The target was 5-formyltetrahydrofolate cyclo-ligase, an enzyme of folate metabolism, from Desulfovibrionaceae. The sequence used may represent a single domain of the protein.

Target sequence: MDKEVIRQRLLKKRSEMPGPDVDFMSRKIVNALKELKQWEQADEVLLYWPIRNEVDVRPLLQSAWDSGKKLFMPCCRRNEPGVMDFGVVRAEKELLSGSFGIKEPCRIQCEFPDAVLPDIIVVPGVGFDRRGYRIGFGGGYYDRFLARPQKEGFLSVGVCYSFQLVEGFPVEPWDKAVQVVCTDKDMIWKS

The binder was a 64-residue minibinder, which started as: EKYFKNLKEAEKEYKKSKKKHKKLLKKLKKGELKTEKERAEYFDLEYKYYLIMFEYYQKKAKAQ

Folding the sequences together gives this model.
């Protein structure tokens, strides 16, 4: 099935989710992530700010700050589509609201290091398959990050609602699978 | 934020953006977006299209 058809179908379904369903299913996902040994042991984490009914991982951001973990967050370059920097965010107040409610690290207040080597990354998507391949928006930002050399013990976790887990789709050579897909019903380790 | 006031406005913008996206996707698949700048502009429009689509379907669901 064409990725474009899958993307449109899943985005429509996500857009129709009631807020309580988003909250309930996101809590299940967050609780499962907090129980990972890799999360507990992580000193440096890369997380996103949810938009448009994405899995609400904001409790993980708070958990990271409360436990003293270094938190990296993505910031897209407006003049270079497809290019993503990562800022060190110490508190929610360091995030700026942009168009469409997108929050990103303040480029004045936050450090944007050249080397970003997290212990764990939590990756959103429109869909995932059981192999860990992601359907996102074009540009391939997370695929490019995942293709970089990572430190030993690095864990990549894709998060989505169980309805966003699909049977499969064609992948390109530049697509990178995450190691774990976590849904509100299952945690699927790539074998 | 400056989002759509009502379902009618959202539907109008969704249909407009869908048509524009479909045309550019066809060009991309044919390799007619030859420069990095042209491809970058396509991905920016694709992102905006999906944001508009999300807003339309969310409003439509709430209206029912």
């Amino acid at each position: 099935m064409d990725k474009e058809v899958i993307r449109q179908r899943l985005l429509k379904k996500r857009s129709e989710m009631p807020g309580p369903d988003v909250d309930f299913m996101s809590r299940k996902i967050v609780n499962a992530l907090k129980e990972l040994k890799q999360w507990e042991q992580a000193d440096e984490v890369l997380l996103y700010w949810p938009i448009r009914n994405e899995v609400d991982v904001r409790p993980l951001l708070q958990s990271a700050w409360d436990s003293g973990k270094k938190l990296f967050m993505p910031c897209c370059r407006r003049n270079e589509p497809g290019v993503m920097d990562f800022g060190v965010v110490r508190a929610e107040k360091e995030l700026l609201s942009g168009s469409f409610g997108i929050k990103e690290p303040c480029r004045i207040q936050c450090e944007f290091p050249d080397a970003v080597l997290p212990d764990i990354i939590v990756v959103p998507g429109v869909g995932f398959d059981r192999r860990g391949y992601r359907i996102g928006f074009g540009g391939g930002y997370y695929d490019r990050f995942l293709a970089r050399p990572q430190k030993e013990g690095f864990l990549s976790v894709g998060v989505c609602y169980s309805f966003q887990l699909v049977e499969g789709f064609p992948v390109e050579p530049w697509d990178k699978a995450v190691q774990v897909v976590c849904t509100d019903k299952d945690m699927i380790w790539k074998s | 934020e400056k989002y759509f006031k009502n379902l009618k406005e959202a539907e109008k913008e969704y249909k407009k953006s869908k048509k524009k996206h479909k045309k550019l996707l066809k060009k991309l698949k044919k390799g007619e977006l030859k420069t990095e700048k042209e491809r970058a502009e396509y991905f920016d429009l694709e992102y905006k299209y999906y944001l508009i689509m999300f807003e339309y379907y969310q409003k439509k669901a709430k209206a029912q």

The site on the target combined a helix with several loops. The helix presented Glu4, Arg7, Gln8, Leu11, Lys12, Arg14, Ser15 and Glu16, a mostly polar face with a leucine near its middle. The loops supplied Asp2, Ile51, Arg52, Asn53, Pro81, Phe100, Phe137, Gly138 and Gly139, and a strand added Ile102.

Every structure described here, and every gain, loss or lack of change, was estimated by computation rather than measured. Each trial made a substitution in the working design, the best binder up to that point. At first this was the starting design, which could not be placed on the target with confidence.

Trial 1, A61K, was predicted to be neutral. In the variant's model, the new lysine on the binder's second helix lay against target Glu16. Although their charges are complementary, no salt bridge appeared, and the starting design offered no reliable contacts for comparison. Ala61 was retained.

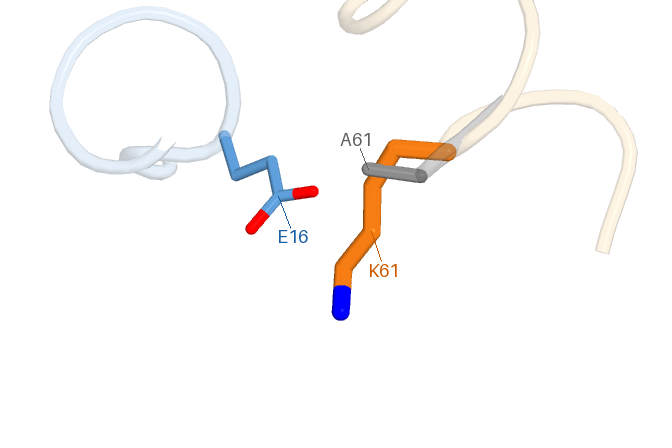
The A61K substitution beside target Glu16, with the old side chain in gray, the new one in orange and the target residue in blue. The close-ups each come from a single predicted structure, whose polar contacts are dashed; some don't hold up in repeat predictions, and the text doesn't count them.

In trial 2, E55W, predicted affinity fell. A bulky aromatic group replaced a negative charge on the second helix. Neither version had a dependable placement on the target, so no contact could explain the loss, and Glu55 stayed.

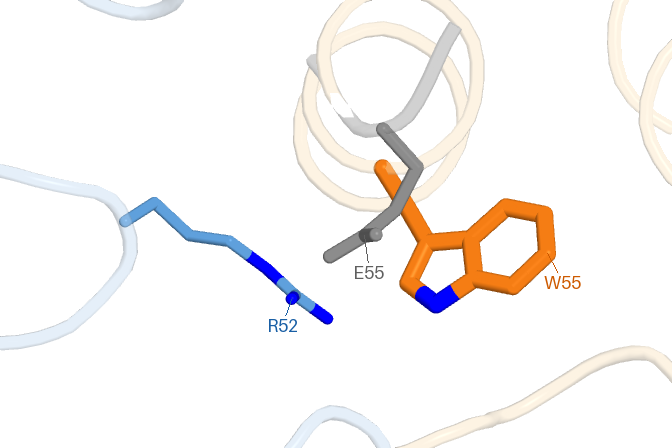
The E55W substitution, shown with target Arg52.

Trial 3 introduced M53R, and computed binding went down. The substitution put a positive charge where the second helix had a flexible, nonpolar side chain. With the binder's position uncertain both before and after, the cause remained open. The arginine was discarded.

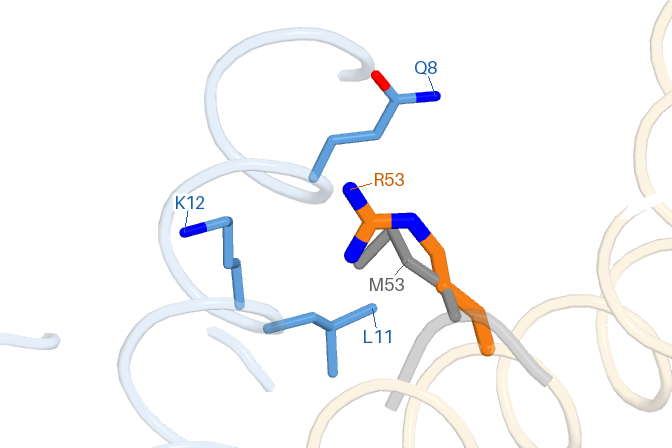
The M53R substitution, shown with target Gln8, Leu11 and Lys12.

Y50H, in trial 4, left predicted affinity about the same. Histidine kept a ring capable of hydrogen bonding at this second-helix position, though with a shorter reach. The binder still had no well-defined placement, so the result said little about what the position needed. Tyr50 was kept.

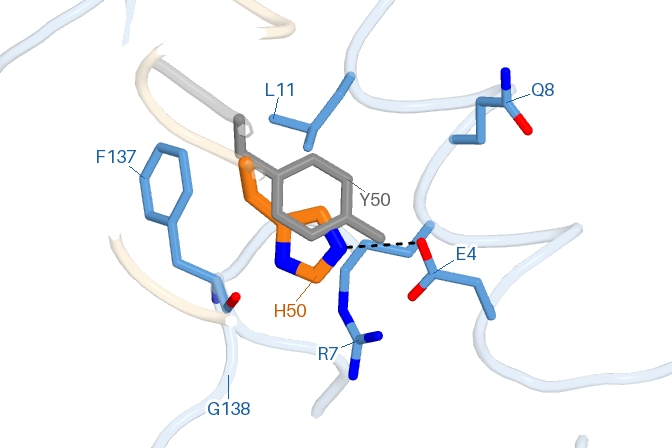
The Y50H substitution, shown with target Glu4, Arg7, Gln8, Leu11, Phe137 and Gly138.

Trial 5, F54L, was predicted to be neutral. The leucine, also on the second helix, was modelled against target Leu11, Ser15 and Arg52. An aliphatic side chain could evidently sit between the target's helix and the neighboring loop, but this gave no clear advantage over the starting design, and the substitution was not carried forward.

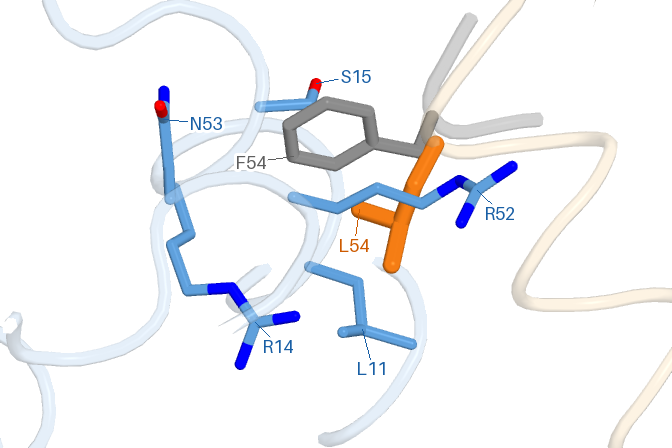
The F54L substitution, shown with target Leu11, Arg14, Ser15, Arg52 and Asn53.

The L51K variant of trial 6 was predicted to bind worse. It exchanged a hydrophobic side chain on the second helix for a charged one, perhaps removing nonpolar surface useful for binding. Neither model was reliable enough to check that idea against contacts. Leu51 remained.

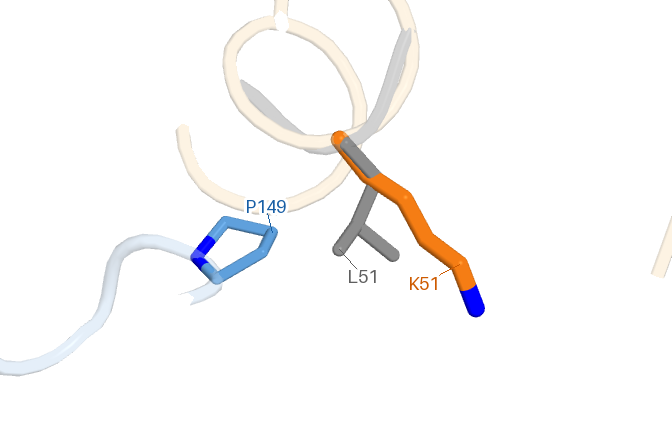
The L51K substitution, with the old binder laid onto the new pose and target Pro149 drawn.

In trial 7, E46R, predicted affinity rose sharply. The binder now took up a defined position, in which Arg46 on its second helix formed a salt bridge with target Glu4 and a hydrogen bond to the backbone of target Gly138. The original glutamate would probably have been repelled by Glu4 in this arrangement. Arginine reversed that charge and supplied a long side chain able to donate hydrogen bonds in several directions. It also came close to the positive charge of target Arg7, apparently a tolerable cost. The E46R variant became the working design.

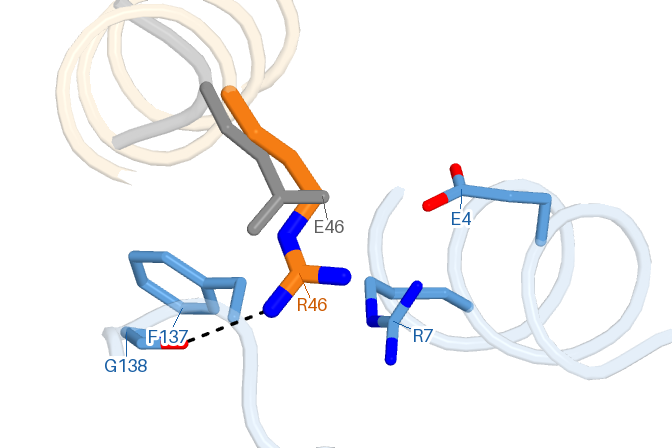
The E46R substitution, shown with target Glu4, Arg7, Phe137 and Gly138.

Trial 8, Y47F, left computed binding essentially unchanged. Binder Tyr47, next to the new arginine, had rested against target Ile102, Phe137 and Gly138. Phenylalanine kept the contacts with Ile102 and Phe137 and gave up the one with Gly138. This suggested that the ring did most of the work and the hydroxyl added little. The working design kept its tyrosine.

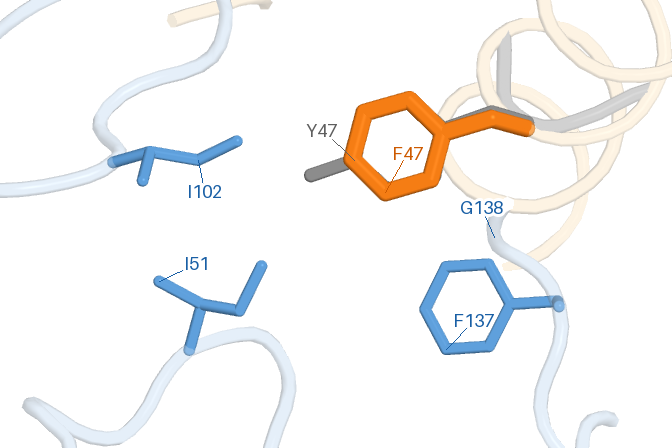
The Y47F substitution, shown with target Ile51, Ile102, Phe137 and Gly138.

L45F, in trial 9, was predicted to diminish binding. Neither side chain at this second-helix position made a consistent contact with the target, and the differences appeared elsewhere. Binder Tyr42 lost its hydrogen bond to target Glu4, while binder Gln58 and Ala61 came away from target Ser15 and Glu16, respectively. Binder His21 gained a contact with Glu4. The larger ring may have altered how the binder sat, but any such effect was indirect. Leu45 was retained.

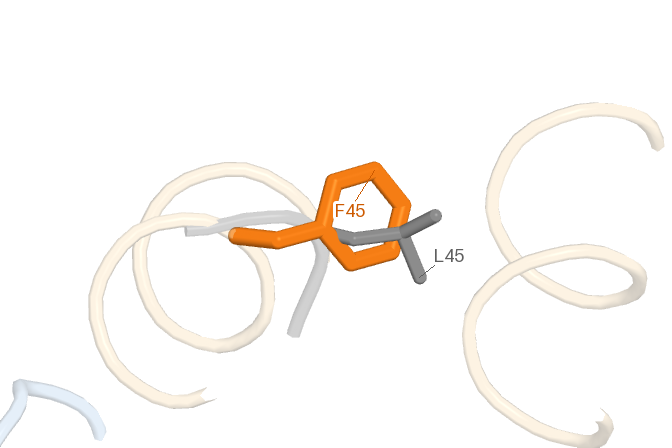
The L45F substitution, with no target residue close enough to be drawn.

Trial 10 made L51M, which was predicted to be neutral. Binder Leu51 had lain against target Arg52, Phe100 and Phe137, and methionine touched the same residues. Both side chains are nonpolar and similar in size, so this partly aromatic patch seemed to accept either shape. The working design did not change.

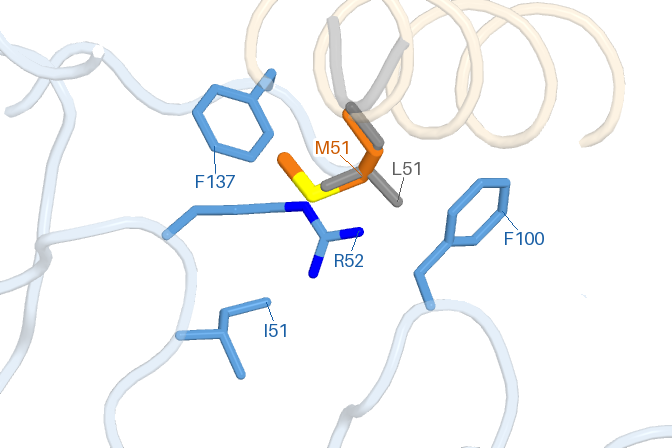
The L51M substitution, shown with target Ile51, Arg52, Phe100 and Phe137.

With L51E in trial 11, predicted affinity fell steeply. The glutamate formed a salt bridge with target Arg52 and still touched Phe100, but it lost the leucine's contact with Phe137. Nearby, binder Tyr47 left target Ile102 and met Arg52, and the hydrogen bond from binder Arg46 moved from the backbone of Gly138 to that of Phe137. At target Glu4, the bond from binder Tyr42 disappeared and a contact with binder His21 appeared. The likely problem was the cost of stripping water from a carboxylate beside aromatic rings, which the salt bridge did not repay. Leu51 stayed.

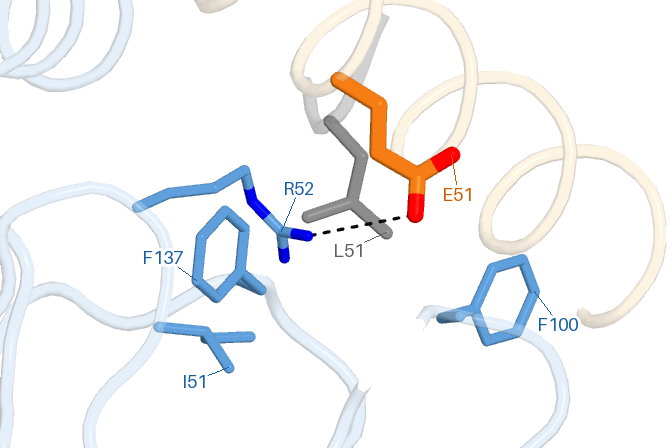
The L51E substitution, shown with target Ile51, Arg52, Phe100 and Phe137.

Trial 12, Y47M, was predicted to be deleterious. Methionine reached only target Phe137, whereas tyrosine had also covered Ile102 and Gly138. A new contact between binder Met53 and target Leu11 did not compensate. Since phenylalanine had been tolerated at position 47, a broad, flat ring appeared to span this surface better than a narrow, flexible chain. Tyr47 was kept.

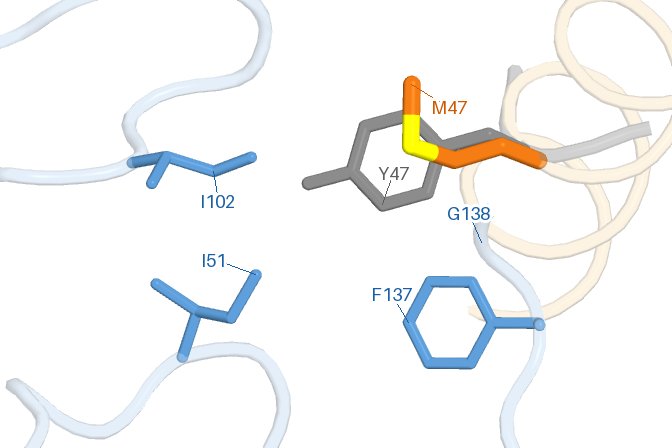
The Y47M substitution, shown with target Ile51, Ile102, Phe137 and Gly138.

Y49L followed in trial 13, and computed binding went down by a large margin. Binder Tyr49, on the second helix, had only grazed target Gln8, yet the leucine variant could no longer be placed reliably. So slight a contact did not explain so large a loss. The tyrosine may have supported the binder's own structure or positioned its neighbors, and it was retained.

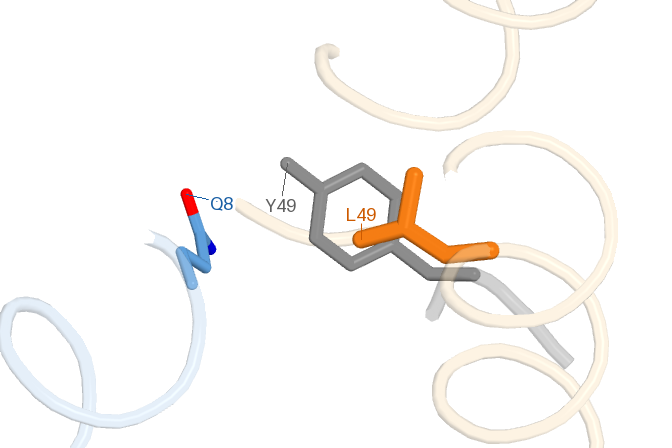
The Y49L substitution, shown with target Gln8.

The F54H variant of trial 14 was predicted to bind worse. Binder Phe54 had contacted target Leu11, Arg14, Ser15, Arg52 and Asn53. Histidine stayed against Ser15, Arg52 and Asn53 and added a hydrogen bond to Ser15, but no longer reached Leu11 or Arg14. Among other shifts, binder Tyr50 and Met53 stopped packing against target Gln8, and binder Tyr42 lost its bond to Glu4. New hydrogen bonds ran from binder Tyr49 to Gln8 and from binder Arg46 to the Phe137 backbone. The added polar interactions seemed to be worth less than the lost packing, and the histidine was dropped.

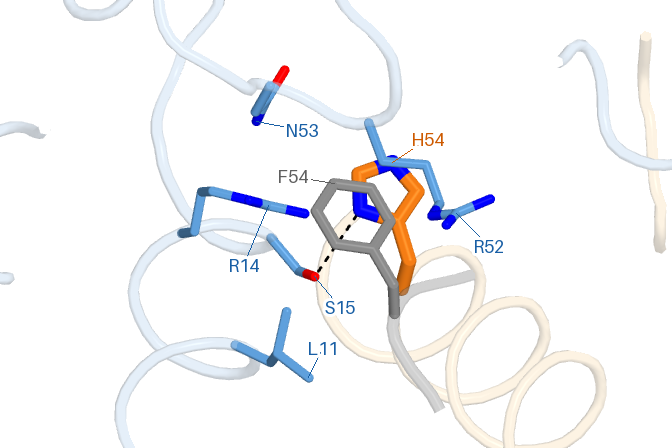
The F54H substitution, shown with target Leu11, Arg14, Ser15, Arg52 and Asn53.

Trial 15, M53F, was predicted to boost binding. Methionine had touched target Gln8 and Lys12, and phenylalanine kept both while extending to Leu11. The ring plausibly covered more of the nonpolar surface formed by that leucine and the carbon chains of its neighbors. Binder Tyr50 also gained a hydrogen bond to target Gln8, and the backbones of binder Tyr47 and target Phe137 became hydrogen bonded, although binder Ala61 lost touch with target Glu16. The working design became E46R+M53F.

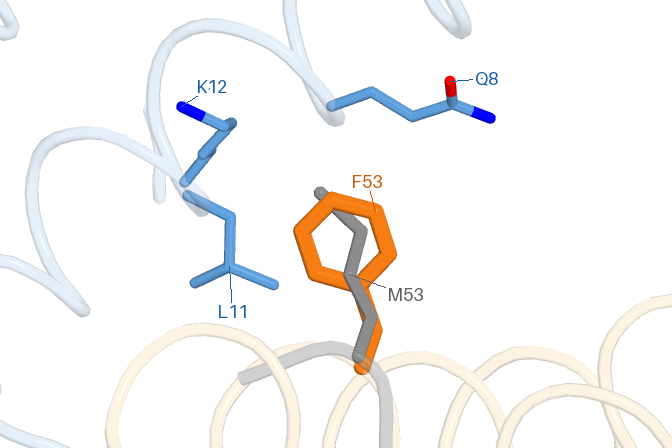
The M53F substitution, shown with target Gln8, Leu11 and Lys12.

Trial 16 repeated L51M in this new background, and predicted affinity held about level. Methionine retained the contacts with target Arg52, Phe100 and Phe137 and added target Ile51. Binder Ala61 returned to target Glu16, while the hydrogen bonds gained in the previous trial disappeared. As before, leucine and methionine looked interchangeable, and Leu51 was left in place.

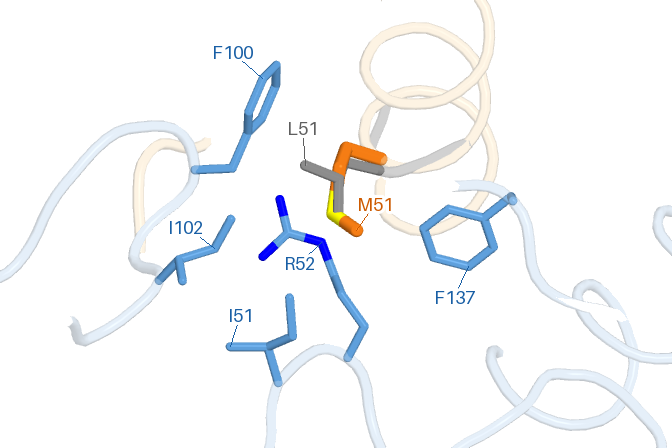
The L51M substitution, shown with target Ile51, Arg52, Phe100, Ile102 and Phe137.

Y50V, in trial 17, was predicted to be strongly deleterious. Binder Tyr50 had hydrogen bonded to target Glu4 and Gln8 while lying against Arg7, Gln8, Leu11 and Phe137. Valine kept only the contacts with Leu11 and Phe137. The backbone bond between binder Tyr47 and target Phe137 was also lost, and binder His21 came against Glu4. Valine was probably too short to fill the space between the target's helix and loop, and its side chain had no polar group to offer. The earlier neutral result for histidine, which has both a ring and polar atoms, came from a binder with no settled position. Tyr50 stayed.

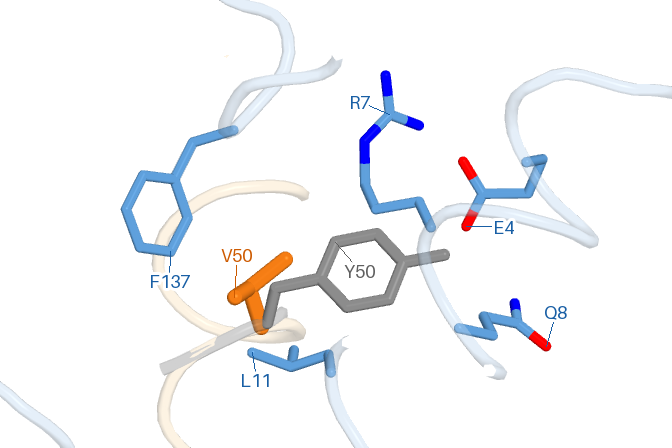
The Y50V substitution, shown with target Glu4, Arg7, Gln8, Leu11 and Phe137.

In trial 18, F54M, computed binding went up. Methionine kept the phenylalanine's contacts with target Leu11 and Arg52, gave up Arg14, Ser15 and Asn53, and reached Phe137. Binder Gln58 gained a hydrogen bond to target Asn53, binder Leu51 shifted its packing from Arg52 to Ile102, and binder Ala61 met Glu16 again. The hydrogen bonds from binder Tyr47 to Phe137 and from binder Tyr50 to Gln8 were lost. A flexible, unbranched chain may have fitted the nonpolar space between Leu11 and Phe137 while leaving Asn53 to a polar partner. Neither histidine nor leucine had reached Phe137 from this position, though leucine was tried only in the starting design. F54M was carried forward.

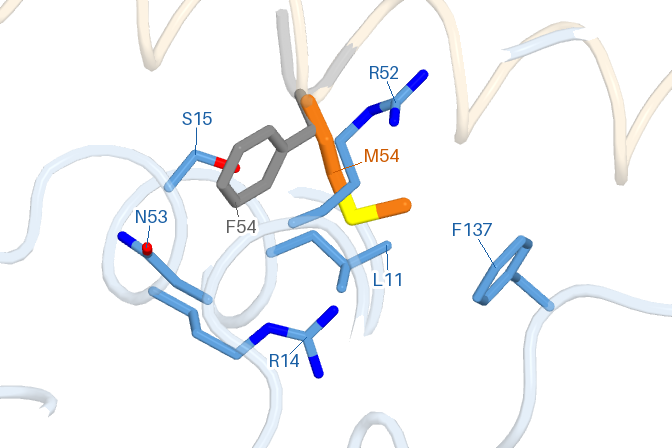
The F54M substitution, shown with target Leu11, Arg14, Ser15, Arg52, Asn53 and Phe137.

The best design overall was E46R+M53F+F54M. It was predicted to bind far better than the starting design, and its interface was modelled with confidence.

Final sequence: EKYFKNLKEAEKEYKKSKKKHKKLLKKLKKGELKTEKERAEYFDLRYKYYLIFMEYYQKKAKAQ

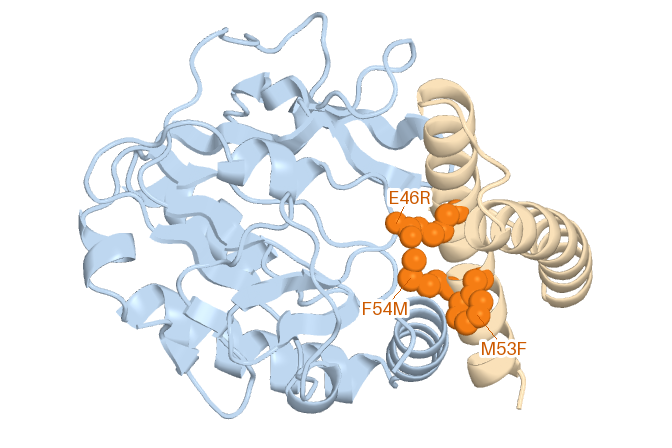
The whole final complex, with the target in pale blue, the binder in pale orange and the side chains that differ from the start as orange spheres.

Taken together, the predictions favored a binder whose second helix laid nonpolar side chains across target Leu11, Phe100, Ile102 and Phe137, with complementary polar groups around them. At binder position 46 they favored arginine, which paired with target Glu4 and, in the final model, bonded to the backbones of Phe137 and Gly138. Position 47 was best served by an aromatic ring, either tyrosine or phenylalanine, and position 50 by a tyrosine that combined packing with a hydrogen bond to Glu4. Leucine or methionine suited position 51, phenylalanine position 53 and methionine position 54. Around this core, binder Lys29 and Glu55 formed salt bridges with target Asp2 and Arg52, and binder Tyr42 and Gln58 hydrogen bonded to target Glu4 and Asn53, although the value of these individual interactions was not isolated.

The predictions disfavored a charge of either sign at binder position 51, methionine at 47, valine at 50 and histidine at 54, as well as arginine at 53 and tryptophan at 55 in the starting background. They also favored keeping Leu45 and Tyr49, despite little or no direct contact with the target. Within the nonpolar core, they favored preserving hydrophobic packing over trading it for a new salt bridge or hydrogen bond.